Mutating a minibinder against a bacterial UPF0235 protein

The target was the bacterial UPF0235 protein DEF51_31110.

Target sequence: MSLSIEATRTGCAFRVRVSPRASRDAIGGAHDGALKVALTAPPVEGAANAALVKLLAKRFGVSKSAVRIVSGESSRNKRVEVDGVSPDQARRSL

Starting binder: SNWDTYTFKFDKITKNVTIEIRVVPDNPDNTYAVDIFLDDDFDFFNSGESITLTVKPGSKLRVNVEKETKGSGDDGYTLYVEIIEDDDDD

Predicted starting complex, target first:
Amino acid sequence: MSLSIEATRTGCAFRVRVSPRASRDAIGGAHDGALKVALTAPPVEGAANAALVKLLAKRFGVSKSAVRIVSGESSRNKRVEVDGVSPDQARRSL
Amino acid sequence: SNWDTYTFKFDKITKNVTIEIRVVPDNPDNTYAVDIFLDDDFDFFNSGESITLTVKPGSKLRVNVEKETKGSGDDGYTLYVEIIEDDDDD
């Protein structure tokens, strides 16, 4: 059950699988190399994405601007980049 | 929105049981995304796959099924939620 985290020039990147309409926001473990995230946010695209960015920024201790959804903005399967956080730092925080 | 939600309550069991959940499309070219919420835990899988869960007395299971593929006309799927007997006979 290992999350696939890639190094970037400025931090790390990984895939996220969002489960919407959850009863609470939560970061789960890995599944198929992606990070499981549950969000209560409605399925309106902007609200779910904003909730995801907020949740990850809080978990990593970085500003929301350091967390970017670089693909899959309209999909439950997303690729996220986090600046200022190495792959090792991300694993320790998750 | 285009998904179905199913809720199962396990108030009648008296010990932990193992269940298997499958989603089988009527048209095998279609794909459904499945989200599972069991008490405080959650997981996911796609149609054509299965997931095995341990449920305890009083657990609440919610299953969301959403079609991902475009195109085909009317189509459906069958949701299976089946108890799998363990051979743990302590």

None of these binders was made or assayed, so all structures and outcomes here are computed, not measured.

Trial 1. With F42Y on the binder, predicted affinity fell sharply relative to the starting design, which stayed the incumbent. F42, on binder strand 4, had nestled against target A26, G28, K36, V37 and A38, with a backbone hydrogen bond to K36. The tyrosine variant could not be placed reliably on the target. That patch is largely nonpolar, so it may have lacked room or a partner for the hydroxyl.

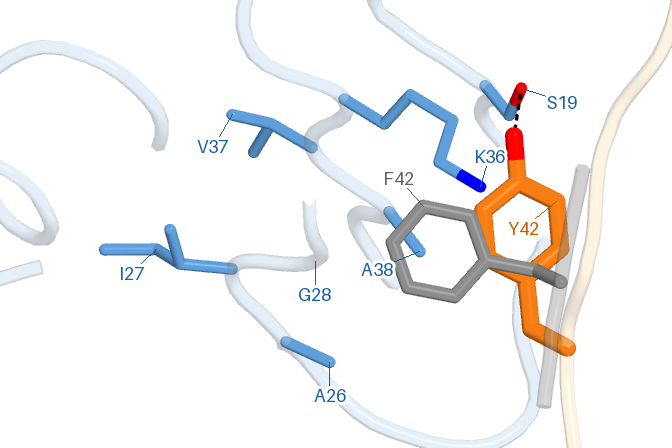
Binder F42Y near target A26, G28, K36, V37 and A38, with the old side chain gray, the new one orange and target residues blue. Each close-up shows one of several predicted models, with close polar atoms joined by dashes; only those that persist from model to model count as bonds in the text.

Trial 2. The combination V34Y, F37E, F44Q and N64E was predicted to be strongly affinity-reducing. Binder F37 had lain against target S19 and A22, and F44 against R17, H31 and K36, while V34 and N64 only grazed the target. No trustworthy complex emerged. Trading both rings for polar side chains plausibly cost packing, though no single mutation could be blamed.

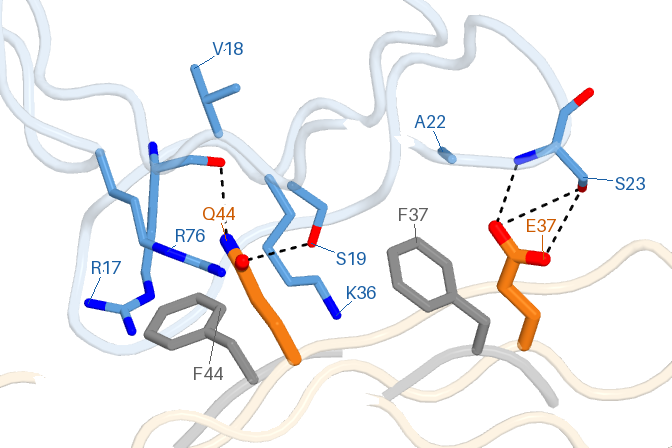
Binder F44Q and F37E, with target R17, S19, A22 and K36.

Trial 3. Once F42E was made, the modelled interaction was badly undermined, and the binding mode became uncertain. Glutamate offered a charge where the phenyl ring had covered target A26, G28, V37 and A38. The nearby K36 evidently did not compensate. As with tyrosine, the likely lesson was that this site preferred a purely hydrophobic group.

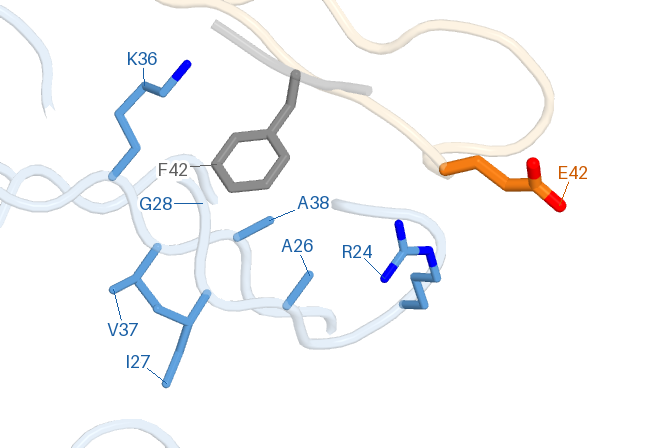
Binder F42E laid onto the earlier design's pose, with target A26, G28, K36, V37 and A38.

Trial 4. F44Y raised predicted affinity, and the variant became the incumbent. Like the phenylalanine before it, this strand 4 tyrosine rested against target R17, H31 and K36 and made a backbone hydrogen bond to H31. The unchanged contacts did not explain the gain. These neighbours are more polar than those around binder position 42, which may be why a hydroxyl suited this spot.

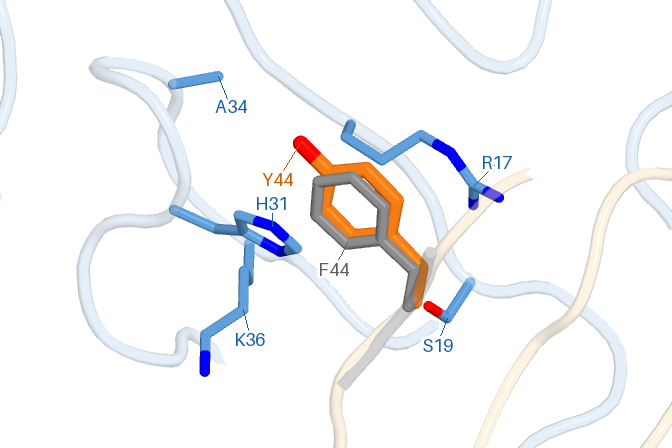
Binder F44Y beside target R17, H31 and K36.

Trial 5. W3R, Y44F, N64S and E68K together were computed to weaken binding greatly, leaving no dependable pose. Binder W3 had leaned on target R21, N64 had brushed P20 and R21, and E68 had brushed R76. Putting positive charges near those arginines could have caused repulsion. The set also undid the favorable F44Y, so the loss may have had several sources.

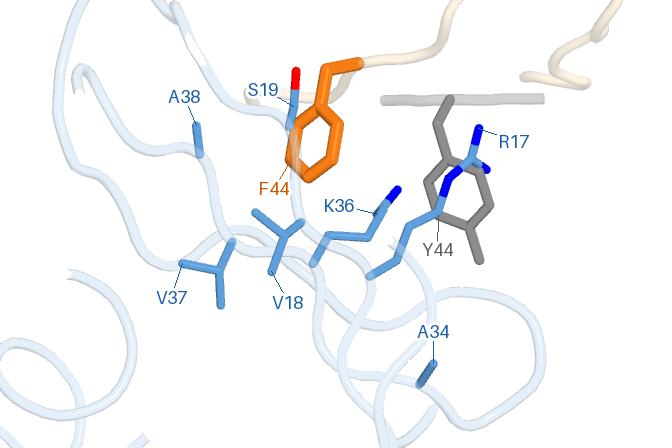
Binder Y44F, with target R17, A34 and K36.

Trial 6. Once E49K was made, the predicted interaction was about the same as the incumbent's, and the mutation was not kept. This binder loop position had no lasting contact with the target as either glutamate or lysine, which probably explains why reversing its charge mattered so little.

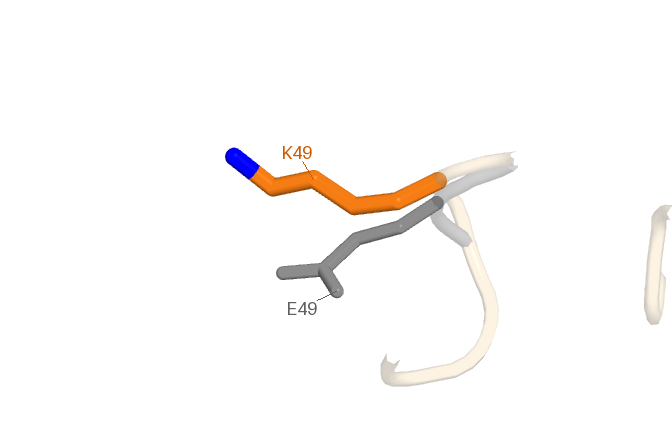
Binder E49K, with no target residue close enough to draw.

Trial 7. With A33Y, F42H, Y44A and R62K, predicted affinity dropped far below the incumbent's, and the binder had no convincing placement. Binder A33 had sat against target R76, and R62 had hydrogen-bonded to the backbone of R21. The set also made the ring at 42 polar and removed the ring at 44. Disturbing both aromatics on strand 4 was a plausible cause, but was not tested separately.

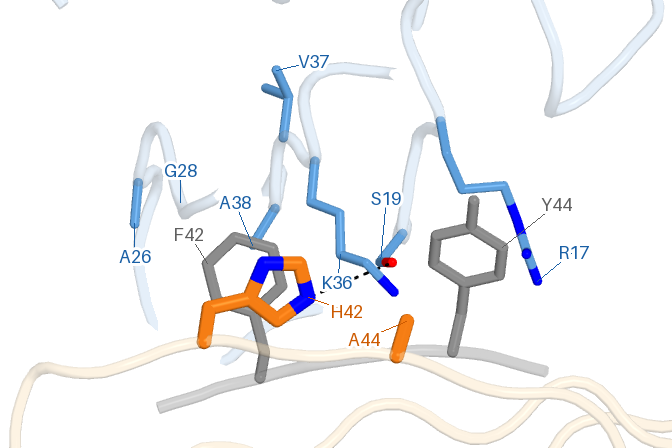
Binder F42H and Y44A, with target R17, A26, G28, K36, V37 and A38.

Trial 8. The set A33I, D35G, E66I and E68M was computed to be heavily affinity-reducing. Binder D35, on strand 3, had formed salt bridges with target R17 and R76 and a hydrogen bond with S19, while E66, on strand 6, also paired with R76. The variant's pose was unresolved. It probably suffered from losing the acids facing these arginines, and glycine may also have loosened the strand.

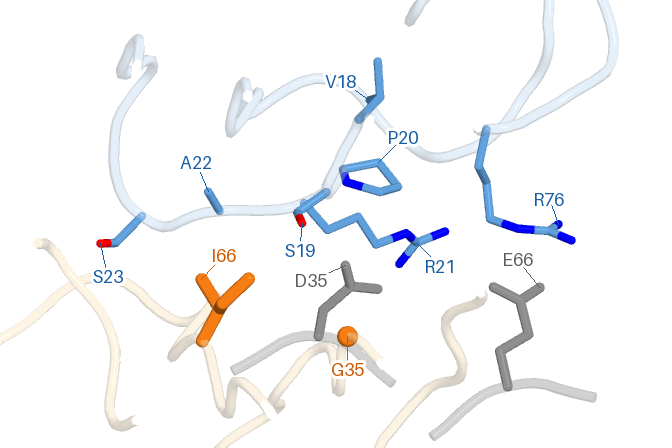
Binder D35G and E66I, with target S19, R21 and R76.

Trial 9. Once F37T was made, the modelled interaction was weakened, and the incumbent stood. The phenyl ring on binder strand 3 had covered target S19 and A22, whereas threonine kept no consistent contact. Threonine generally suits a strand, so the likelier problem was that it was too short to reach this surface.

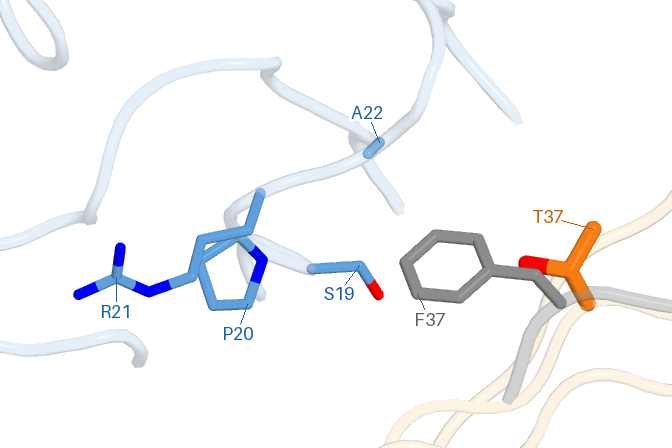
Binder F37T beside target S19 and A22.

Trial 10. D86E left predicted affinity roughly level with the incumbent's and was not carried forward. The position lay in the binder's acidic tail, where neither residue steadily engaged the target. A slightly longer side chain with the same charge had little to alter.

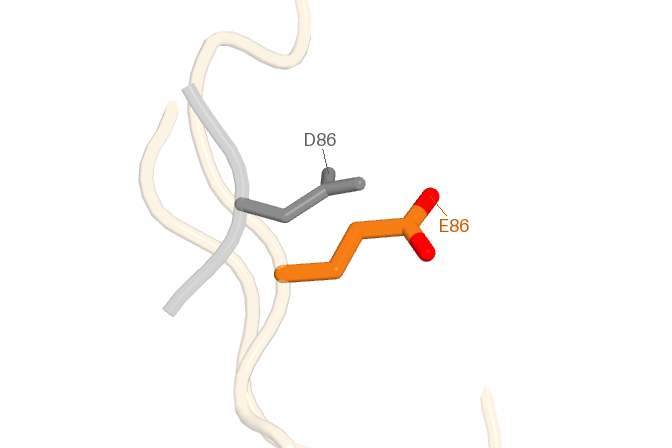
Binder D86E, with no target residue within drawing range.

Trial 11. V34W was predicted to be strongly affinity-reducing. On binder strand 3, the tryptophan made only glancing contact with target R17, just as valine had. Elsewhere, binder W3 gained contact with target P20, but D35 lost its salt bridge to R17. The bulky ring may have shifted its surroundings enough to break that pairing, a reminder that a marginal residue can affect its neighbours.

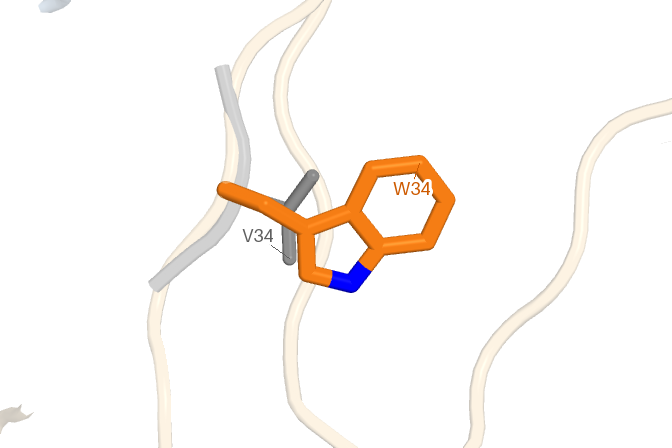
Binder V34W, with no target residue near enough to be shown.

Trial 12. Once D35E, F37Y, F45R and E66Q were made, the predicted interaction was severely undermined, with no reliable bound arrangement. The mutations lengthened the acid between target R17 and R76, added a hydroxyl by S19 and A22, and neutralized a partner of R76. They also put an arginine where binder F45 had skimmed target R17. Any of these could have contributed.

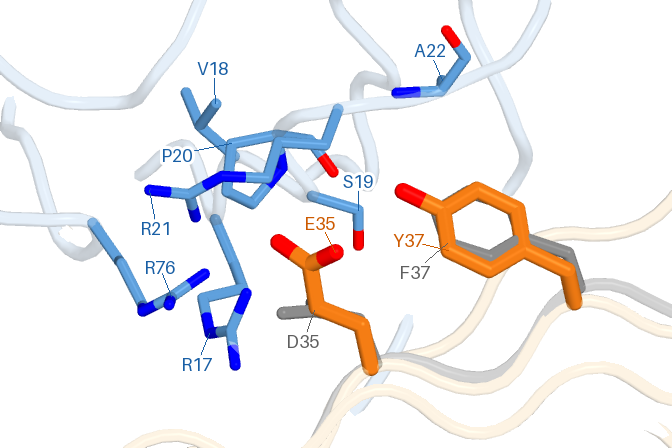
Binder D35E and F37Y laid onto the earlier design's pose, with target R17, S19, A22 and R76.

Trial 13. With A33S, Y44D, R62K and E66A, computed affinity was much lower than the incumbent's, and the pose was too uncertain to interpret. Binder A33 and E66 had both met target R76, Y44 had lain along R17, H31 and K36, and R62 had reached the R21 backbone. Aspartate at 44 might seem a match for basic neighbours, but it gave up the ring's broad surface. Its own effect could not be separated from the rest.

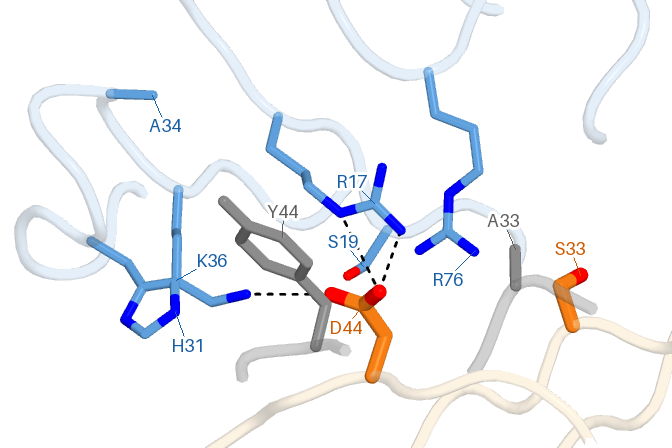
Binder Y44D and A33S, with target R17, H31, K36 and R76.

Trial 14. W3Y, N27D, T54I and N64D were together predicted to be affinity-enhancing, and all were carried into the new incumbent. On binder strand 1, Y3 kept the contact with target R21 that tryptophan had made. Positions 27 and 54 stayed out of steady contact, and D64 lost the asparagine's faint touch on P20 and R21. Extra negative charge may have suited this arginine-rich face, but the contacts offered no clear explanation and singled out no mutation.

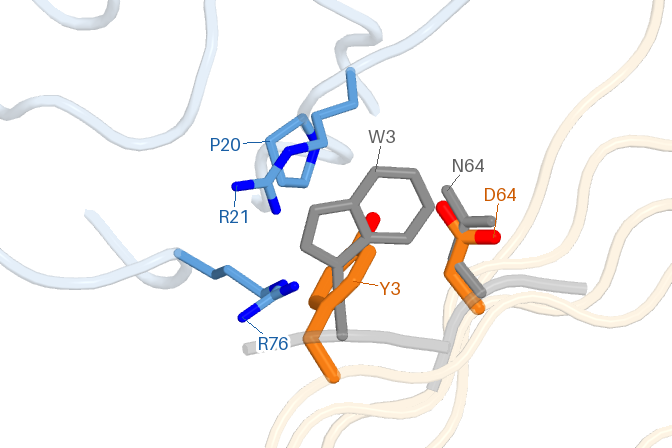
Binder W3Y and N64D, with target P20, R21 and R76.

Trial 15. Once E66D was made, the modelled interaction was essentially preserved, and the incumbent kept E66. Both binder acids lay against target R76 and formed a salt bridge with it. The long, flexible arginine could presumably accommodate either length.

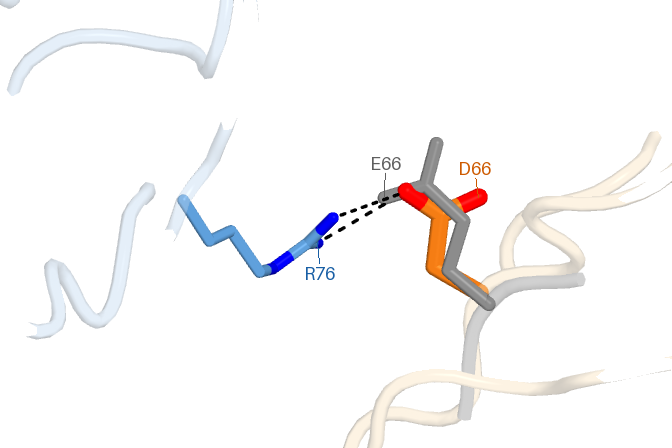
Binder E66D beside target R76.

Trial 16. With Y3R, V34T, Y44V and E66D, predicted affinity decreased steeply. Binder R3 met target P20 but sat close to the like charges of R21 and R76. V44 still touched R17, H31 and K36, yet lacked the incumbent's hydrogen bonds to H31, including one from the tyrosine to that residue's backbone. Binder F42 lost its backbone bond to K36, and D43 lost its bond to H31 and its packing against K36. New hydrogen bonds from binder T34 and N46 to R17, and from E49 to H31, did not make up for this, and E49 also came near the target's acidic D32. D66 still paired with R76 and had been neutral alone, so repulsion and a loosened strand 4 seemed likelier causes.

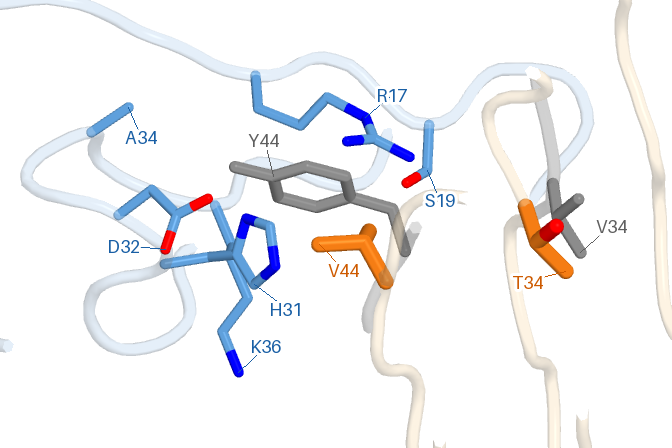
Binder Y44V and V34T, with target R17, H31, D32 and K36.

Trial 17. Y32F was computed to be about affinity-neutral and was not adopted. Although it was on binder strand 3, neither ring held a contact with the target, so the hydroxyl apparently contributed little.

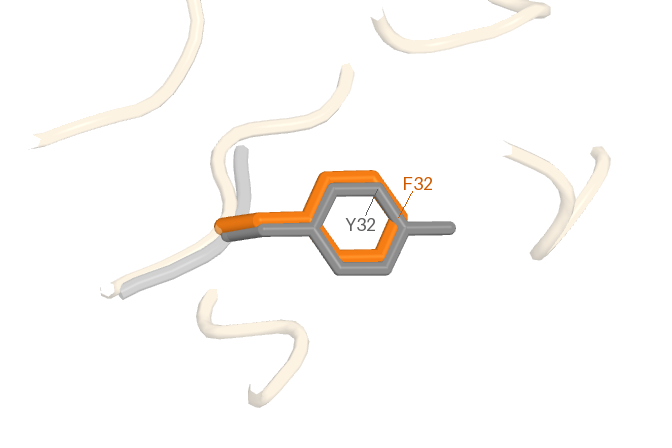
Binder Y32F, with no target residue close enough to appear.

The best design was the incumbent from trial 14, carrying W3Y, N27D, F44Y, T54I and N64D. It had a confidently modelled interface and was predicted to bind far better than the starting design.

Final binder: SNYDTYTFKFDKITKNVTIEIRVVPDDPDNTYAVDIFLDDDFDYFNSGESITLIVKPGSKLRVDVEKETKGSGDDGYTLYVEIIEDDDDD

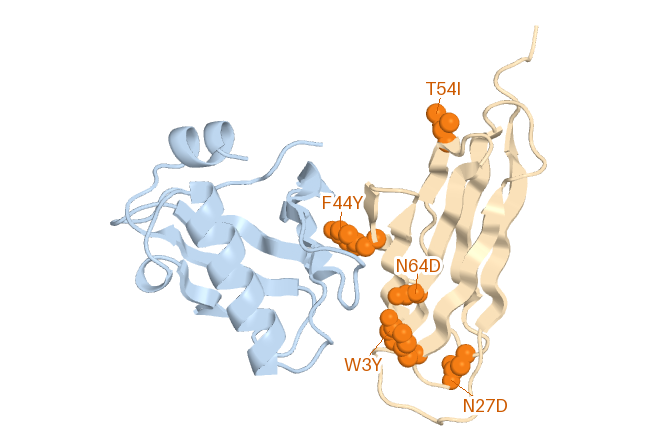
The whole final complex, with the target pale blue, the binder pale orange and side chains that differ from the start as orange spheres.

For this target, the predictions favored aromatic side chains beside well-placed acids. On binder strand 4, that meant phenylalanine at 42 against target A26, G28, V37 and A38, and tyrosine at 44 against R17, H31 and K36. Between them, D43 engaged H31 and K36, while backbone hydrogen bonds from positions 40, 42 and 44 reached target R24, K36 and H31. On strand 3, the predictions favored phenylalanine at 37 over S19 and A22, and the best design kept D35 bridging R17 and R76. Either acid served at binder 66 opposite R76, which also met the small A33. An aromatic at 3 and arginine at 62 held target R21, though neither was varied alone.

The single mutations argued against a hydroxyl or an acid at binder 42, a short side chain at 37 and a bulky one at 34. Less directly, the combinations argued against removing the ring at 44, stripping acids from 35 and 66, or placing positive charge near target R21 and R76. The substitutions tried at binder 32, 49 and 86 made little predicted difference.